The target is a BolA family transcriptional regulator from a Deltaproteobacteria bacterium.

Target sequence: MITPEEIKETLAKVLPASLIETQDLTGGGDHWQVIIVSPAFEGRGLLEQQRMVNDALKEAMNSERIHALTMKLYTPAQWEKLGS

Starting minibinder sequence: MSDMEKLMINIVLQDIMNLANKKVASKKDEEEVLLKTDELGKLINMGKAKGFRDEVIETLEDIISKAEKYKFPPETIQKLKEVKALV

All structures and outcomes here are computed predictions, not measurements, and real binding may differ.

## Trial 1: D54K

What happens when D54K reverses a charge in helix 3 of the starting binder, which serves as the first reference?

Predicted binding is essentially unchanged. Neither aspartate nor lysine makes steady contact with the target here, which probably explains why the charge matters so little. The replacement is not kept.

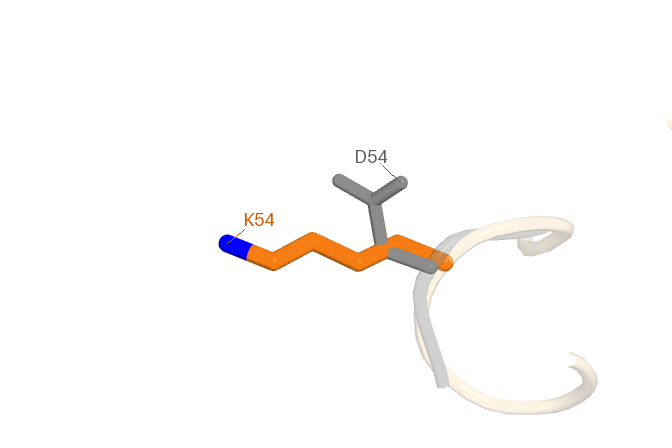
D54K is shown with the old side chain in gray and the new one in orange; target residues, blue in close-ups, are too distant to appear. Here and below, any dashes link polar atoms that lie close in one sampled model; some don't hold up in repeat predictions, and the text doesn't count them.

## Trial 2: I11S, M17I, N18P

How does the binder fare with I11S, M17I and N18P together in helix 1?

It is expected to be a much weaker binder. In the reference, I11 grazes target Y74 and L82, M17 rests against target L46, L47 and Q50, and N18 touches target T70 while hydrogen bonding to the backbone of target M71. The variant cannot be placed reliably on the target. Proline lacks asparagine's amide and tends to disrupt helices, making it a plausible cause, though its effect is not isolated. The reference stands.

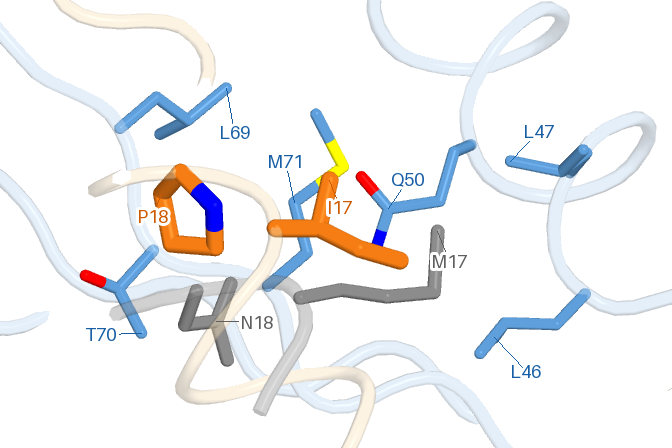
M17I and N18P are shown with target L46, L47, Q50, L69, T70 and M71.

## Trial 3: N18T

What does N18T do on its own in helix 1?

It is predicted to impair binding severely. Threonine still lies against target T70, but the hydrogen bond to the backbone of target M71 disappears. The shorter side chain probably cannot reach that strand as the asparagine amide does, so polarity alone seems insufficient. The binder keeps N18.

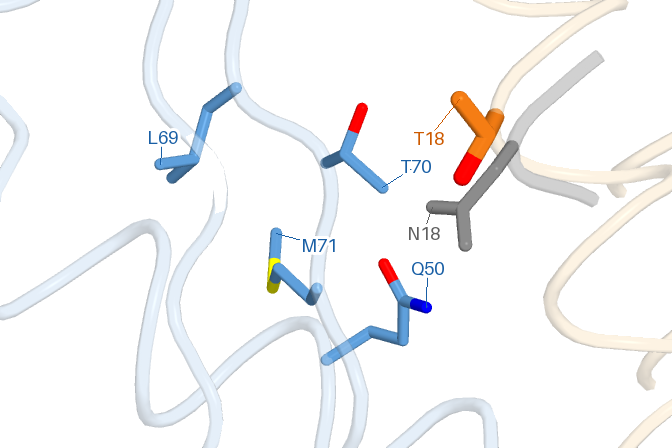
N18T is shown beside target Q50, L69, T70 and M71.

## Trial 4: D3M, Q14G, N18M

What follows from combining D3M, Q14G and N18M along helix 1?

Predicted binding is greatly reduced. In the reference, D3 touches target K81, while Q14 contacts target L46, K72 and L73 and hydrogen bonds to the L73 backbone. No dependable bound arrangement emerges for the variant. A likely reason is that neither glycine nor methionine can reproduce the side-chain hydrogen bonds of binder Q14 and N18, although each replacement's share is unknown. All three are dropped.

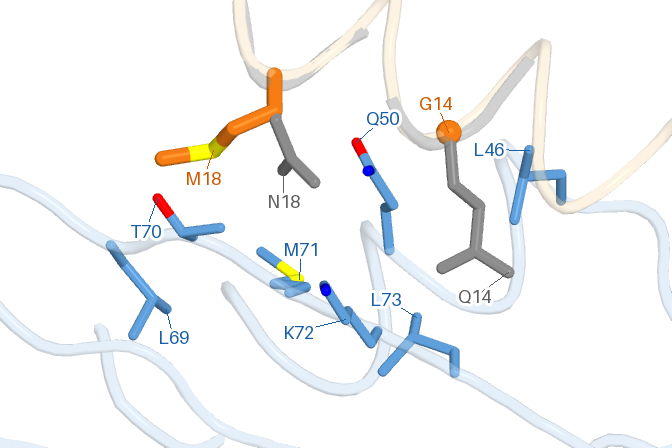
N18M and Q14G, laid onto the reference pose, are shown with target L46, Q50 and L69 through L73.

## Trial 5: D29E, E31D, T59L

How do D29E and E31D in helix 2, together with T59L in helix 3, affect the design?

Predicted binding stays about the same. Binder positions 29 and 31 have no steady target contact before or after. Binder L59 settles against target L46 and L47, which threonine only brushed, while binder E55 loses contact with target G45. The added hydrophobic contact brings no net gain in this combination, and the reference stays.

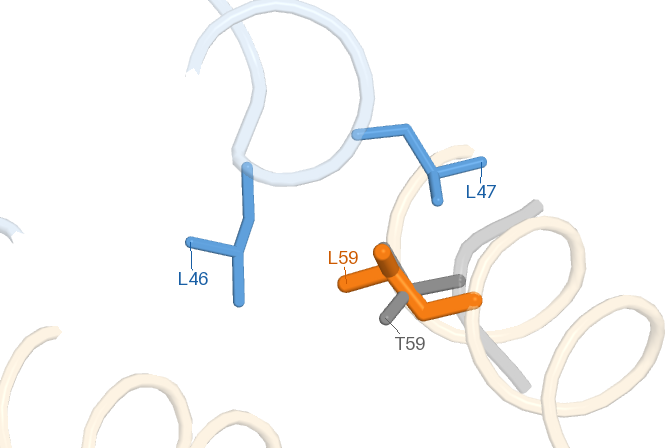
T59L is shown next to target L46 and L47.

## Trial 6: L7N

What is the effect of L7N, which puts a polar side chain of similar size into helix 1?

The replacement is computed to be highly unfavorable. Binder L7 nestles against Q78 and L82 on a target helix, whereas the asparagine variant has no reliable placement. This patch probably needs a nonpolar partner, since burying an amide without suitable hydrogen bonds is costly. Leucine stays.

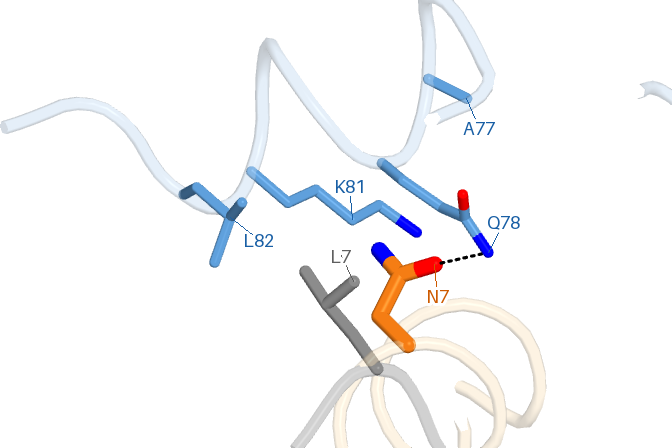
L7N is shown with target A77, Q78, K81 and L82.

## Trial 7: D3F, L7I, L13A

Where do D3F, L7I and L13A, all in helix 1, leave the binder?

They are predicted to impair binding greatly. In the reference, D3 meets target K81, L7 meets target Q78 and L82, and L13 lightly touches target L46. The variant's position is too uncertain to assign contacts. Added bulk at position 3, altered branching at 7 or a smaller side chain at 13 could each contribute. None is carried forward.

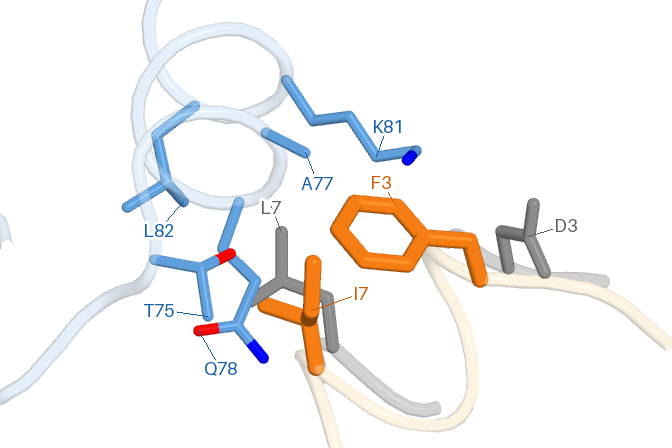
L7I and D3F, laid onto the reference pose, are shown with target T75, A77, Q78, K81 and L82.

## Trial 8: D3E

Does lengthening an acidic side chain in helix 1 with D3E make a difference?

Predicted binding is about the same. Aspartate rests against target K81, while glutamate makes no lasting target contact, suggesting that this contact contributes little. The reference retains D3.

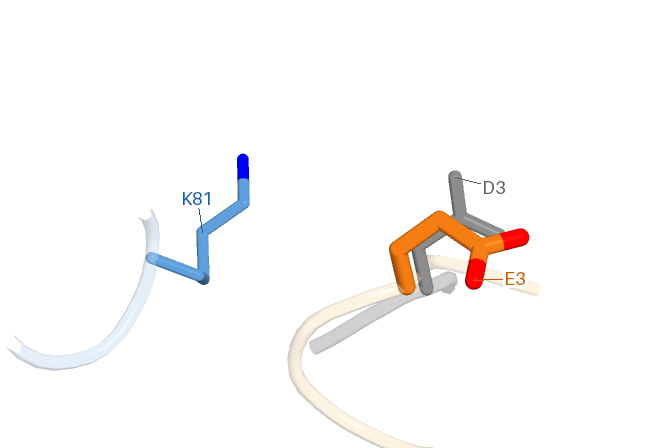
D3E is shown near target K81.

## Trial 9: M17I

What happens when M17I is made alone in helix 1?

The replacement is computed to be roughly neutral. Methionine reaches target L46, L47 and Q50, while the shorter isoleucine reaches only L46, which appears to be enough. This points toward I11S, N18P or the combination as the source of the loss in trial 2. The reference keeps M17.

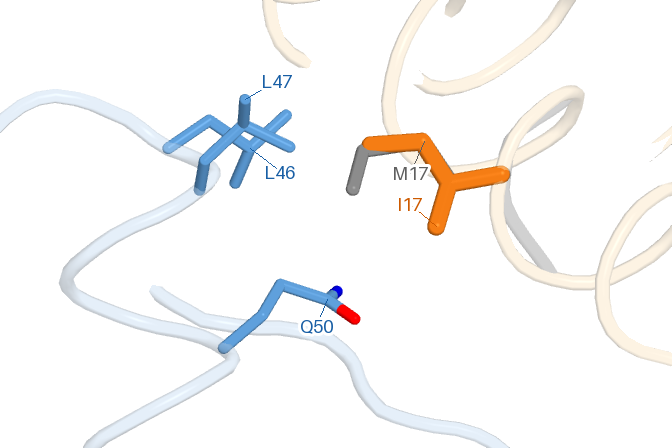
M17I is shown with target L46, L47 and Q50.

## Trial 10: M46K, K48F, T59I

How does the binder respond to M46K in helix 2, K48F in a loop and T59I in helix 3?

It is expected to be a stronger binder. Binder I59 sits against target L46 and L47, which threonine scarcely reached, and binder E55 loses its contact with target G45. Binder positions 46 and 48 make no steady target contact in either design.

Isoleucine suits a pair of leucines, but L59 made the same contacts in trial 5 without a gain. Side-chain shape or indirect effects of the accompanying replacements may account for the difference. All three replacements enter the new reference.

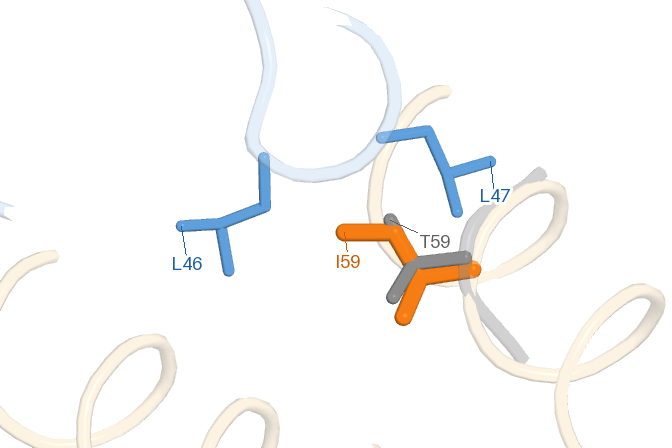
T59I is shown beside target L46 and L47.

## Trial 11: L19E

What comes of L19E, which trades a hydrophobic side chain in helix 1 for an acidic one?

Predicted binding is improved. Neither residue holds a contact with the target, so local contacts do not explain the result. Elsewhere, binder L7 gains contact with target K81, binder L13 with target L46, and binder L34 with target L47. Meanwhile, binder E55 loses its hydrogen bond to the target L46 backbone, binder E58 leaves target L47, and binder I59 leaves target L46.

The replacement may act indirectly, favoring an interface that relies more on helices 1 and 2 and less on helix 3. This variant becomes the reference.

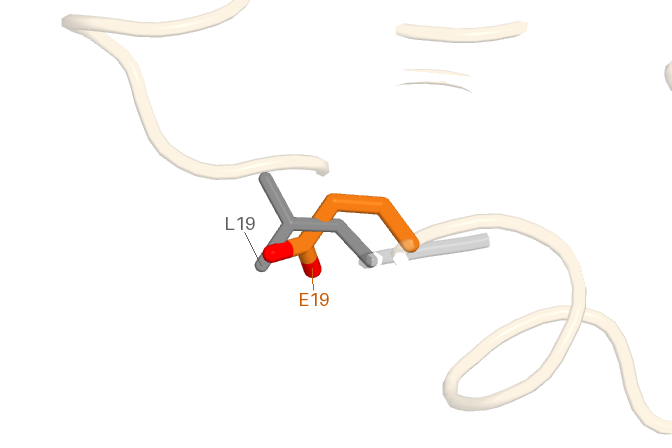
L19E is shown with no target residue close enough to draw.

## Trial 12: Q14Y, L34F, D38M

What results from Q14Y in helix 1 with L34F and D38M in helix 2?

The set is computed to be strongly unfavorable. In the reference, Q14 hydrogen bonds to the backbone of target L73, L34 lies against target L47, and D38 hydrogen bonds to the backbone of target L46 and L47. The variant finds no well-defined position on the target. Methionine cannot replace aspartate's hydrogen bonds, and the aromatic rings may crowd the interface, but these possibilities cannot be separated. The set is discarded.

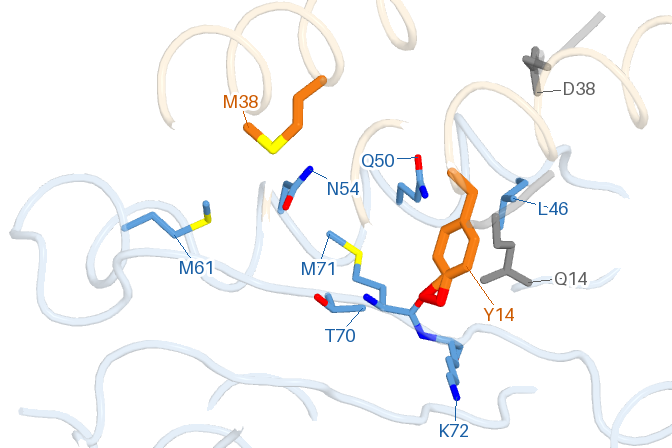
Q14Y and D38M are shown with target L46, Q50, N54, M61, T70, M71 and K72.

## Trial 13: E30L

Does removing a charge from helix 2 with E30L matter?

Predicted binding is effectively unchanged. Neither side chain engages the target steadily. Binder L34 and L35 both lose contact with target L47, which suggests that those contacts are dispensable here. The replacement is not adopted.

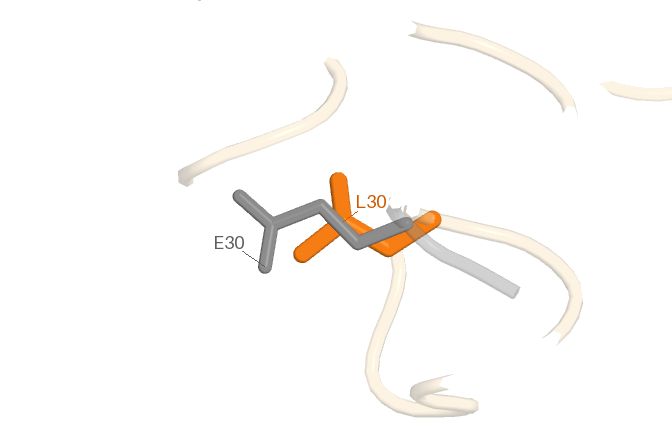
E30L is shown with no target residue within drawing distance.

## Trial 14: K22L

How does K22L in helix 1 compare with the reference?

It is predicted to impair binding. Lysine has no steady target contact, whereas leucine leans on target H31, so the contacts alone do not explain the loss. A nonpolar side chain may be poorly suited to this edge of the interface. The binder keeps K22.

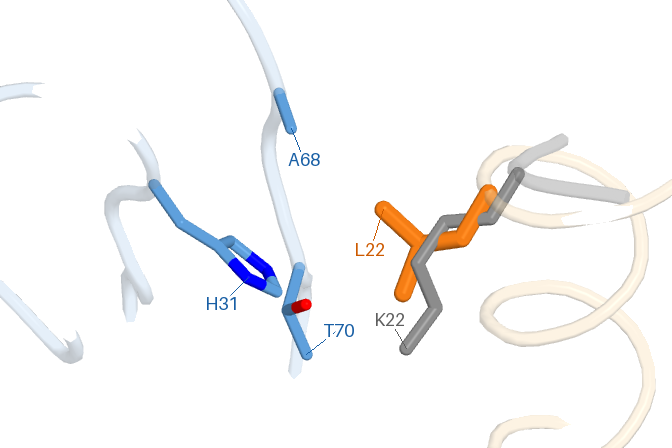
K22L is shown with target H31, A68 and T70.

## Trial 15: L7D

What happens when L7D introduces a negative charge into helix 1?

Predicted binding is sharply reduced. Leucine fits against target Q78, K81 and L82. Aspartate exchanges that packing for a salt bridge with target K81, and binder M4 loses its contact with the same lysine. Together with L7N, this suggests that nonpolar packing here is worth more than a charge pair. The reference keeps L7.

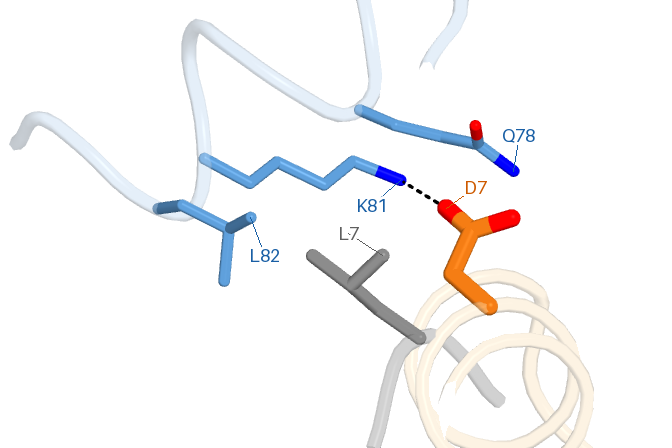
L7D is shown beside target Q78, K81 and L82.

## Trial 16: L7I, E31V, L34K

What is the outcome of L7I in helix 1 with E31V and L34K in helix 2?

The variant is expected to be a far weaker binder. Isoleucine retains contact with target Q78, K81 and L82, but E31V removes a salt bridge to target R51, and binder K34 only skims target L47. The binder shifts on the target, and its L35 also loses contact with target L47.

The lost charge pair and the lysine beside a hydrophobic patch are plausible causes, though L7I is never tested alone and may contribute. The reference stands.

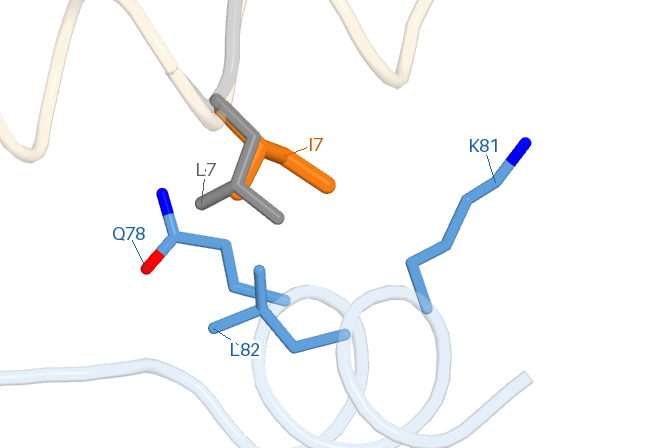
L7I is shown with target Q78, K81 and L82.

## The best design

The best design is the reference from trial 11, carrying L19E, M46K, K48F and T59I. It is expected to be a much stronger binder than the start, and its interface is predicted with confidence.

Final sequence: MSDMEKLMINIVLQDIMNEANKKVASKKDEEEVLLKTDELGKLINKGFAKGFRDEVIEILEDIISKAEKYKFPPETIQKLKEVKALV

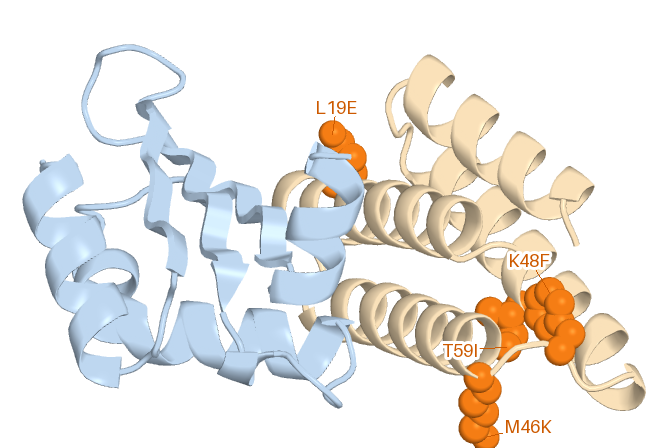
The final complex is shown with the target in pale blue, the binder in pale orange and the side chains that differ from the start as orange spheres.

## What this target wants

The predictions favor a binder whose helix 1 combines nonpolar packing with hydrogen bonds to the target backbone. Single replacements give the clearest support to leucine at binder position 7, against target Q78, K81 and L82, and asparagine at 18, bonded to target M71. Binder Q14 makes a similar bond to target L73, though it is changed only in combinations. Binder position 17 accepts methionine or isoleucine beside target L46.

In helix 2, the favored design has binder D38 bonding to the backbone of target L46 and L47, binder L34 and L35 covering target L47, and binder E31 pairing with target R51. Their individual importance is less certain. Glutamate at binder position 19 is favored despite having no steady target contact, and M46K, K48F and T59I are favored as a set.

The predictions argue against asparagine or aspartate at binder position 7, giving up the amide at 18, leucine at 22, and combinations that remove the polar contacts at 14, 31 or 38.